Shaping a minibinder for a Streptomyces phosphopantetheine-binding protein

A serine in an Asp-Ser-Leu motif, the usual attachment point for a phosphopantetheine arm, marks this site on the phosphopantetheine-binding protein of Streptomyces aureocirculatus. The binder is a miniprotein of 86 residues. Every structure and binding effect described here is a computational prediction, not a measurement.

Target sequence: GAARAYVPPSTPQEQQLCDLVAQVLKVERVGMSDDFFDLGGDSLLATRLASRIGKTLGAGVPIRAVFEADDIAALARTVRNASSTRRPKLRRISRSAPTG

Starting binder: MSREEVIERIVEELSRIIEKLGLRIPEESDESYSREDLYALLRRQLRSSRESTVYLRDKENNLVRIRVIIREDGSFTITIERLEKQ

Backbone model:
């Protein structure tokens, strides 16, 4: 296939994700535009990746998210959203009135 | 037959194979994914490539590798290989 340009991670969380993917796939380097499955991933390795993302990055990412990600950048967005939407014990906007 | 029609026939045949052989989604951790998630992955891979590989487990918990190849004439093959558990 055609060579793909390497796109480096641009945040610490992106760097951590790329490192985890590289470790799971046993490849030297993973960029943001790479496709997990094009690099040799499969449905079993996707399960392992999701588990390690949870343990290492503290982000509960469903395995389906790994299946659906077109590239690592898409997966990184899912990881970021999972990290920031954890349920802290902060007061939420009440359901007493639907305010726009 | 369009590529999308071939892919849907592959999904139908894979569904039959899964039921006939009692295959199930591997559970390596507390998380799992659905059969529909697996089919979505298969469809996506076969749109961009003529090959796809998925893994399932049989009733004895052996890993089963399923390889799908779409040929240029619209025919396809599904290869089923039981792998020894490590």
């Amino acid at each position: 296939g055609a060579a793909r340009a390497y796109v480096p991670p641009s945040t610490p969380q992106e760097q951590q994700l790329c490192d985890l993917v590289a470790q799971v796939l046993k490849v030297e380097r993973v960029g943001m535009s790479d496709d997990f499955f094009d690099l040799g991933g499969d449905s079993l390795l996707a399960t392992r990746l999701a588990s390690r993302i949870g343990k290492t990055l503290g982000a509960g990412v469903p395995i389906r998210a790994v299946f659906e990600a077109d590239d690592i950048a898409a997966l990184a967005r899912t990881v970021r959203n999972a990290s920031s939407t954890r349920r802290p014990k902060l007061r939420r906007i009440s359901r007493s009135a639907p305010t726009g | 037959m369009s590529r999308e029609e071939v892919i849907e026939r592959i999904v139908e045949e894979l569904s039959r194979i899964i039921e006939k052989l009692g295959l199930r989604i591997p559970e390596e951790s507390d998380e799992s994914y659905s059969r529909e998630d697996l089919y979505a992955l298969l469809r996506r891979q076969l749109r961009s490539s003529r090959e796809s590989t998925v893994y399932l487990r049989d009733k004895e918990n052996n890993l089963v590798r399923i390889r799908v190849i779409i040929r240029e004439d619209g025919s396809f093959t599904i290869t089923i290989e039981r792998l020894e558990k490590q």

Each variant is made from the best design so far, called the template, and compared with it.

Binder Leu41, in the second helix, rests against target Phe37, Ser43 and Phe67. Tyr55, in the first strand, contacts target Asp42 and hydrogen-bonds through its backbone to Ser43. How does mutating leucine 41 to glutamine and tyrosine 55 to lysine affect engagement?

Prediction: Probably much weaker engagement. No reliable bound arrangement emerges. A polar amide likely suits the phenylalanines poorly, though losing the tyrosine ring may also matter.

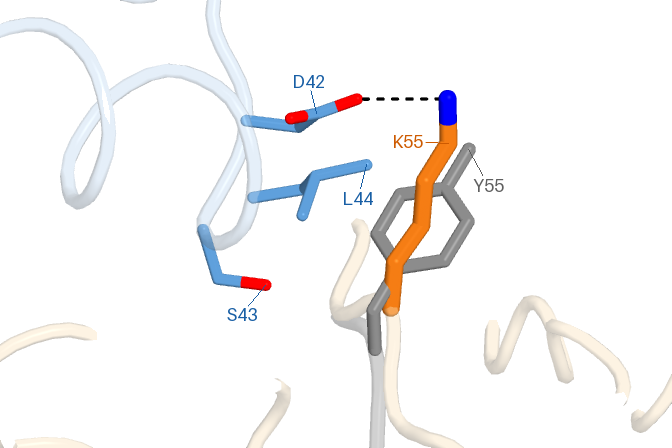
Tyrosine 55 to lysine near target Asp42, Ser43 and Leu44, with the old side chain gray, the new one orange and target residues blue. Dashes in these pictures mark polar contacts in a single prediction; the text counts only contacts that most of the models share.

Binder Tyr33, in a loop, lies against target Ile63 and Phe67, which Leu41 also touches. Is binding enhanced by mutating tyrosine 33 to tryptophan and leucine 41 to methionine?

Prediction: No, greatly diminished. The model cannot place the binder with confidence. Both replacements are hydrophobic, so shape may matter as well as greasiness.

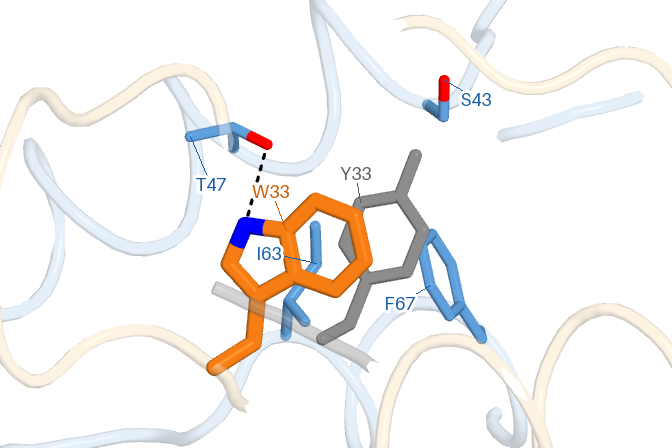
Tyrosine 33 to tryptophan near target Ser43, Thr47, Ile63 and Phe67.

Binder Asp37, in the second helix, touches target Arg64 and Phe67 near the like-charged Glu68, while Tyr33 covers Ile63 and Phe67. Does binding drop with tyrosine 33 to methionine and aspartate 37 to phenylalanine?

Prediction: No, it holds about steady. The binder shifts, Met33 makes no lasting contact, and the new phenylalanine takes over target Ile63 and Phe67. One ring plausibly stands in for another. The template stays.

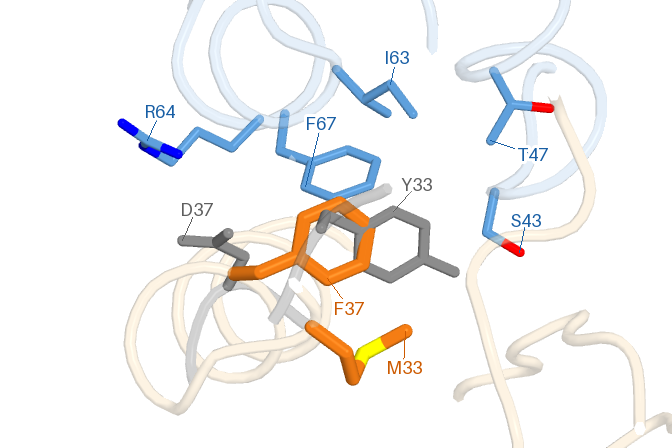
Aspartate 37 to phenylalanine and tyrosine 33 to methionine near target Ser43, Thr47, Ile63, Arg64 and Phe67.

Binder Thr53 and Ile80, in the first and third strands, have no lasting target contact. Would threonine 53 to proline with isoleucine 80 to lysine outcompete the template?

Prediction: Yes, plausibly it would, and it becomes the template. Pro53 only grazes target Ser43 and Lys80 touches nothing on the target, but the binder resettles. Its Pro26 meets target Leu44, Glu27 forms a salt bridge with target Arg48, and Ala40 meets Phe67, while Asp37 loosens and Leu41 leaves Phe37. The benefit seems indirect and cannot be assigned to either mutation.

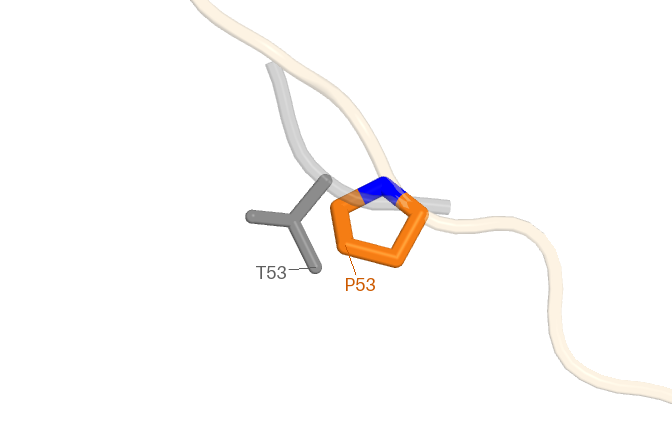
Threonine 53 to proline, with no target residue close enough to draw.

Binder Glu36, in the second helix, brushes target Arg64, and Val54, in the first strand, brushes Ser43. What do glutamate 36 to tyrosine and valine 54 to aspartate do to engagement?

Prediction: Probably much weaker engagement, with no dependable docking. Aspartate is a poor strand former and may unsettle the sheet, although the tyrosine could also be responsible.

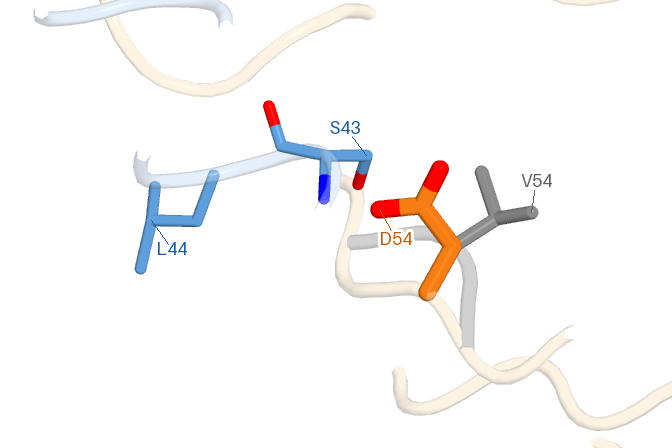
Valine 54 to aspartate, laid onto the template's pose, near target Ser43 and Leu44.

In the binder's loop, Glu27 pairs with target Arg48, and Glu28 lightly touches Thr47 and Ser51. Is binding enhanced by glutamate 27 to tryptophan and glutamate 28 to alanine?

Prediction: No, diminished. Ala28 makes no lasting contact, and in a shifted pose Trp27 lands on target Ile63, Arg64 and Phe67. Binder Tyr33 loses that patch and Pro26 leaves target Leu44. The tryptophan seems to displace useful contacts while giving up a salt bridge.

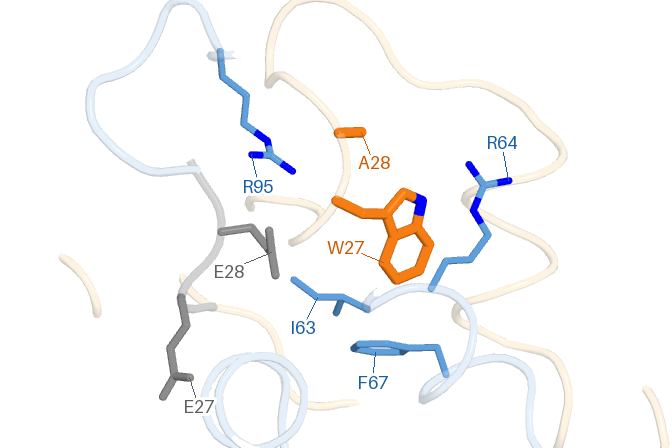
Glutamate 27 to tryptophan and glutamate 28 to alanine, with the old binder laid onto the new pose, near target Ile63, Arg64, Phe67 and Arg95.

Binder Pro26 rests on target Leu44. Binder Arg44, in the second helix, bridges target Asp35 and Asp70, touches Phe37 and hydrogen-bonds to the backbone of Phe67 and Ala69. Does binding drop with proline 26 to aspartate and arginine 44 to lysine?

Prediction: Yes, it drops. Lysine keeps the salt bridges and Phe37 but loses the backbone bonds, which probably need arginine's branched tip. Asp26 merely skims target Thr47, and binder Glu27 parts from target Arg48, so either mutation could carry the cost.

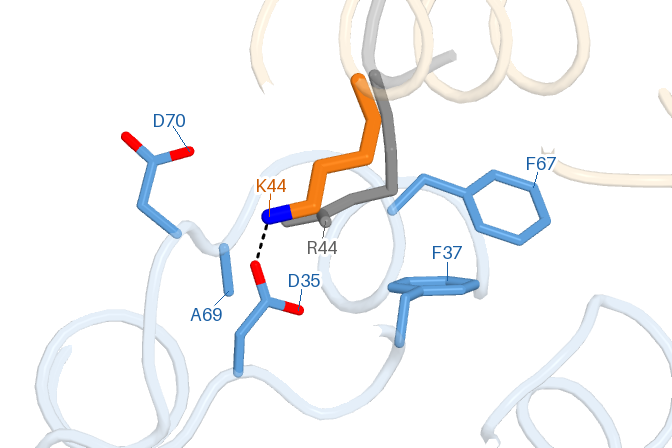
Arginine 44 to lysine near target Asp35, Phe37, Phe67, Ala69 and Asp70.

Binder Glu28 grazes target Thr47 and Ser51, and Asp37 grazes Ile63, Arg64 and Phe67. Would glutamate 28 to aspartate with aspartate 37 to glutamine outcompete the template?

Prediction: No, plausibly it would lose by a wide margin. No trustworthy complex forms, which such light contacts do not explain.

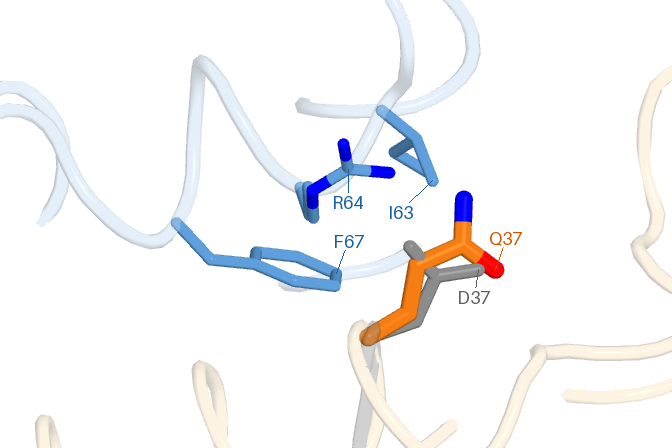
Aspartate 37 to glutamine, laid onto the template's pose, near target Ile63, Arg64 and Phe67.

Binder Leu46 sits in the second helix without lasting target contact. What is the consequence of leucine 46 to phenylalanine for engagement?

Prediction: Probably much stronger engagement, and this becomes the template. Phe46 also stays off the target, yet binder Glu27 now lies against target Thr47 and Arg48, and Glu36 against Arg64, although binder Arg44 loses its bridge to Asp70. The larger ring may improve the binder's own packing and so position its binding face.

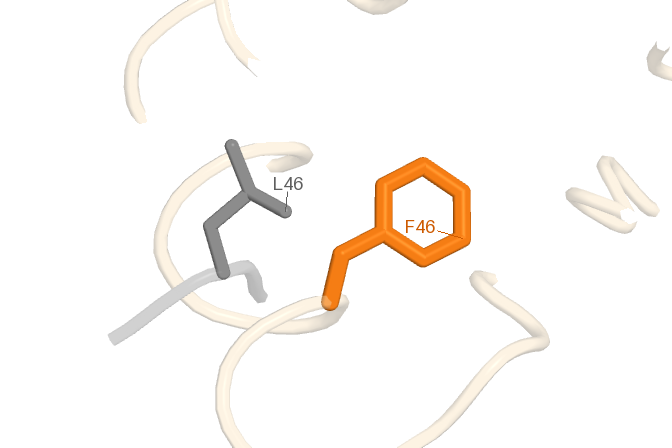
Leucine 46 to phenylalanine, with no target residue close enough to draw.

Binder Glu36 leans on target Arg64, while Arg44 pairs with target Asp35 and touches Phe37. Is binding enhanced by glutamate 36 to asparagine and arginine 44 to tyrosine?

Prediction: No, greatly diminished. Asn36 still meets target Arg64 and Tyr44 contacts Phe37 and Phe67, but the salt bridge is gone. Binder Tyr33, Leu41 and Tyr55 lose their contacts with target Phe67, Phe37 and Asp42, respectively. A ring is likely a poor substitute for positive charge beside the aspartates, though the asparagine may contribute.

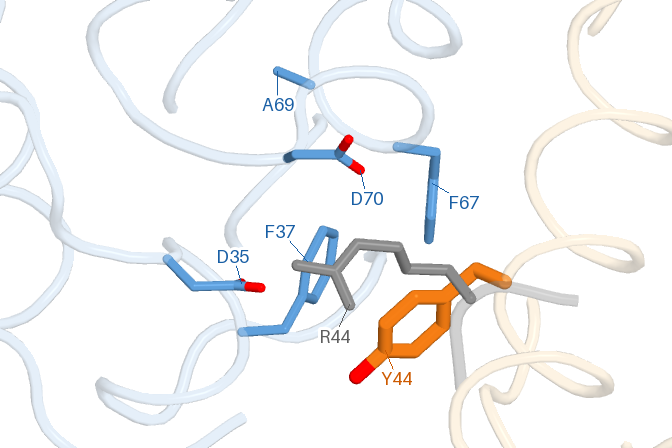
Arginine 44 to tyrosine near target Asp35, Phe37, Phe67, Ala69 and Asp70.

Neither binder Glu28 nor Arg35, in the second helix, has a lasting target contact in this template. Does binding drop with glutamate 28 to aspartate and arginine 35 to aspartate?

Prediction: Yes, it drops. Neither new residue holds onto the target, and binder Arg47 even gains a salt bridge to target Asp35. The contacts do not account for the loss.

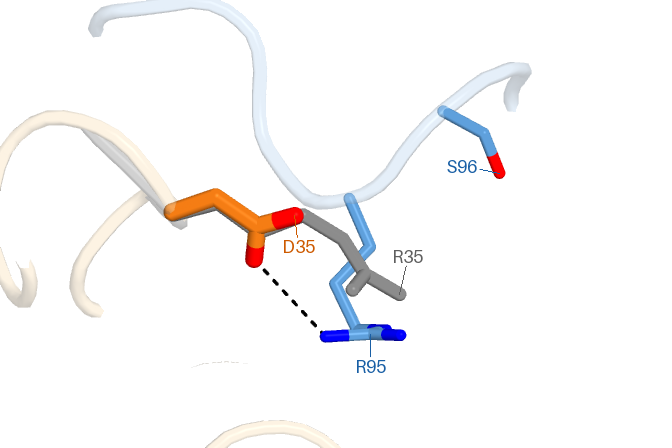
Arginine 35 to aspartate, with the old binder laid onto the new pose, near target Arg95 and Ser96.

Binder Ser32, in the loop, stays clear of the target, as does Arg35. Would serine 32 to valine with arginine 35 to aspartate outcompete the template?

Prediction: No, plausibly it would lose heavily. Both positions remain out of contact, but the binder shifts. Its Pro53 gains a backbone bond to target Ser43, while Glu27 and Glu36 lose their packing on Thr47, Arg48 and Arg64. The loop may have changed shape.

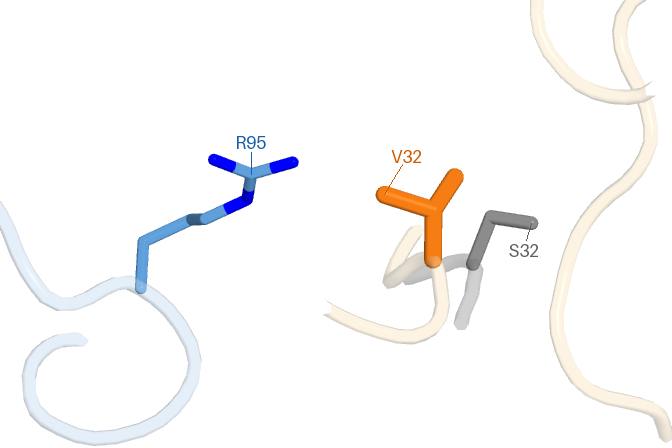
Serine 32 to valine near target Arg95.

Binder Ala40, in the second helix, fits against target Arg64 and Phe67, and Leu41 against Phe37, Ser43 and Phe67. How do alanine 40 to aspartate and leucine 41 to phenylalanine affect engagement?

Prediction: Probably much weaker engagement. The binder finds no convincing position. A charge against target Phe67 and extra bulk in a snug space are both possible causes.

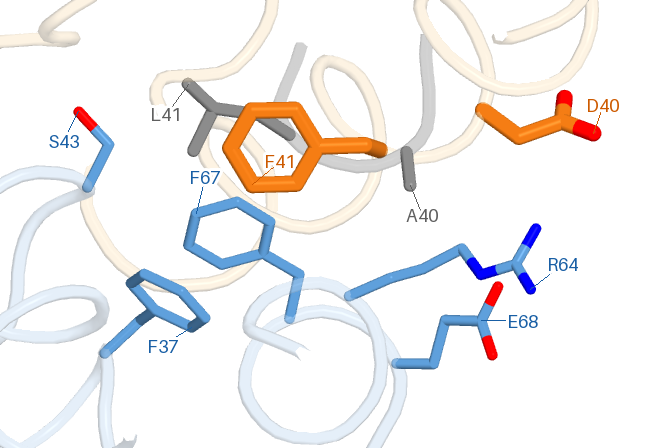
Leucine 41 to phenylalanine and alanine 40 to aspartate near target Phe37, Ser43, Arg64, Phe67 and Glu68.

Binder Ser32 has no lasting target contact. Is binding enhanced by serine 32 to valine alone?

Prediction: No, greatly diminished. Val32 stays off the target, but binder Leu41 loses target Phe37. Any effect is presumably indirect, perhaps through the loop in this particular template.

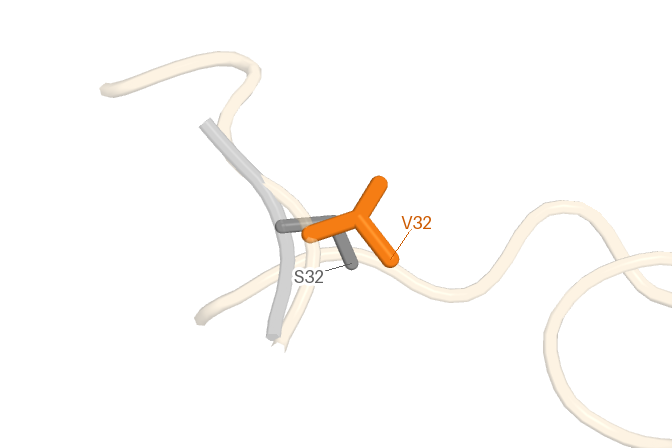
Serine 32 to valine, with no target residue close enough to draw.

Binder Arg43 and Ser48, both in the second helix, make no lasting target contact. Does binding drop with arginine 43 to lysine and serine 48 to arginine?

Prediction: No, it climbs, and this becomes the template. Lys43 stays off the target, while the new Arg48 forms a salt bridge with target Asp38 despite the nearby positive Arg4. Binder Arg44 regains Asp70 and bonds to the backbone of Glu68. Added positive charge at this acidic edge is the likeliest reason, though neither mutation is tested alone.

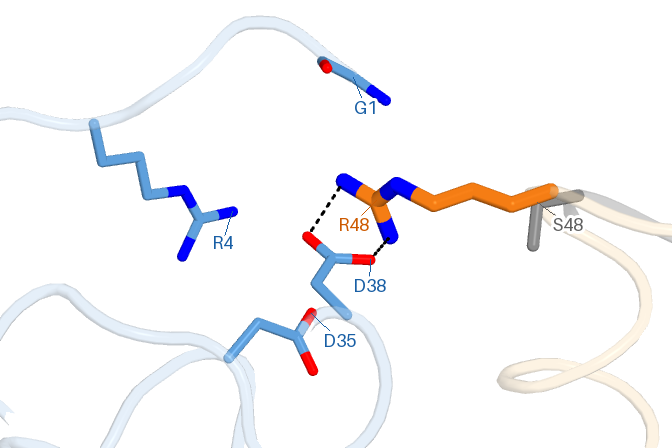
Serine 48 to arginine near target Gly1, Arg4, Asp35 and Asp38.

Binder Tyr33 covers target Ile63 and Phe67, and Leu41 covers Phe37, Ser43 and Phe67. Would tyrosine 33 to glutamate with leucine 41 to glutamate outcompete the template?

Prediction: No, plausibly it would fall far behind. No credible binding mode appears, probably because burying carboxylates against a hydrophobic patch is costly.

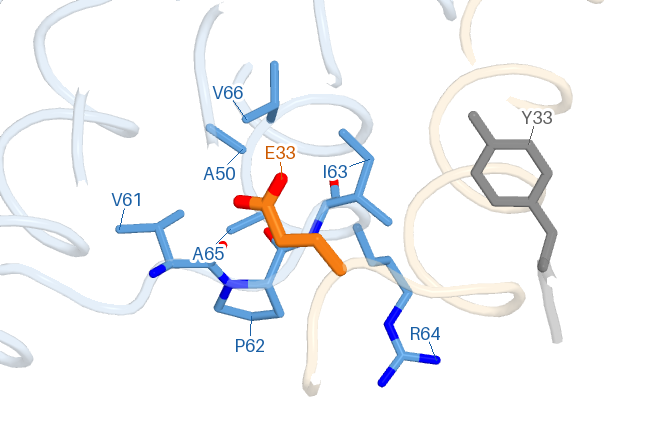
Tyrosine 33 to glutamate, laid onto the template's pose, near target Ala50 and the stretch from Val61 to Val66.

Binder Glu28 now hydrogen-bonds to target Ser51, while Ser32 remains out of contact. What do glutamate 28 to aspartate and serine 32 to valine do to engagement?

Prediction: Probably no real change, and the template stays. Neither new residue keeps a target contact, so the bond to Ser51 seems dispensable. Valine's earlier cost evidently depends on context, in a way the contacts do not explain.

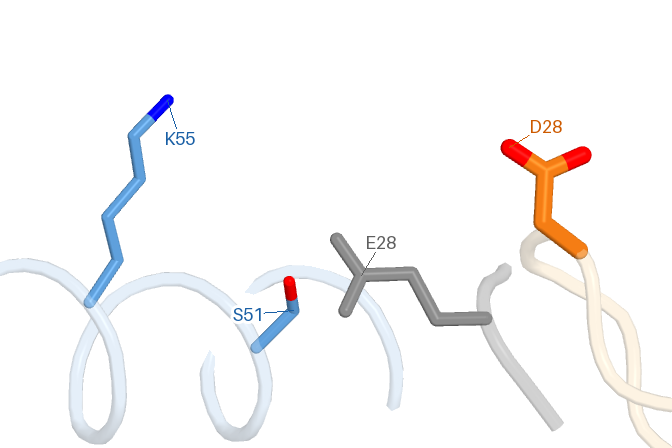
Glutamate 28 to aspartate near target Ser51 and Lys55.

Binder Arg35 has no lasting hold on the target. Is binding enhanced by arginine 35 to aspartate alone?

Prediction: No, diminished. The aspartate touches target Arg95, but binder Arg44 loses its bond to the backbone of Glu68. Every variant with this charge reversal fares worse, suggesting an indirect cost, perhaps to the binder's helix.

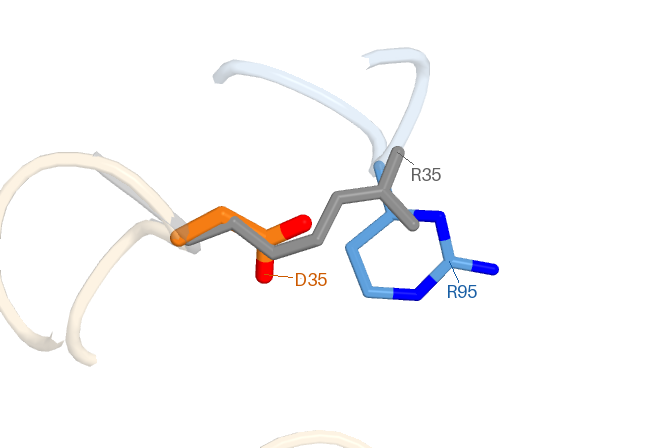
Arginine 35 to aspartate, with the old binder laid onto the new pose, near target Arg95.

The best design carries threonine 53 to proline, isoleucine 80 to lysine, leucine 46 to phenylalanine, arginine 43 to lysine and serine 48 to arginine. It is predicted to bind far better than the start, with a confidently modelled interface.

Final binder: MSREEVIERIVEELSRIIEKLGLRIPEESDESYSREDLYALLKRQFRRSRESPVYLRDKENNLVRIRVIIREDGSFTITKERLEKQ

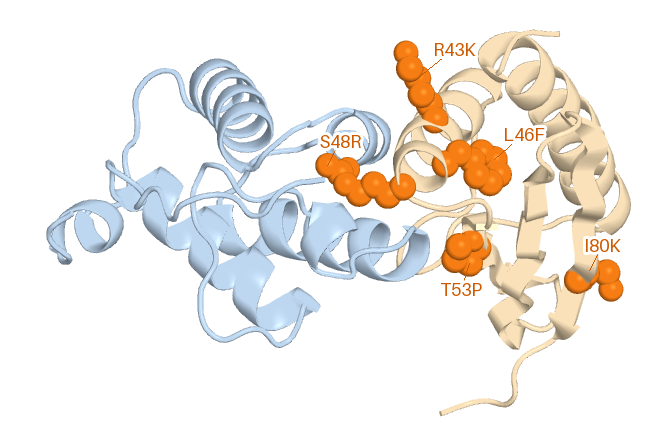
The whole final complex, with the target pale blue, the binder pale orange and side chains that differ from the start as orange spheres.

What does this target want from a binder? The predictions favor hydrophobic cover for target Phe37, Ile63 and Phe67, supplied by binder Tyr33, a small Ala40 and Leu41. Every variant replacing that leucine loses its pose, though always alongside another mutation. They favor arginines at binder positions 44, 47 and 48, facing target Asp35, Asp38 and Asp70, and a glutamate at 27 facing target Arg48. Binder Tyr55 holds the Asp42 to Leu44 motif, with Pro26 and Leu63 also resting on target Leu44.

Away from the interface, the predictions favor phenylalanine at binder position 46 and the pairing of Pro53 with Lys80. They disfavor charges on the hydrophobic patch, variants that replace binder Arg44, and aspartate at binder position 35, and they make valine at 32 a risk.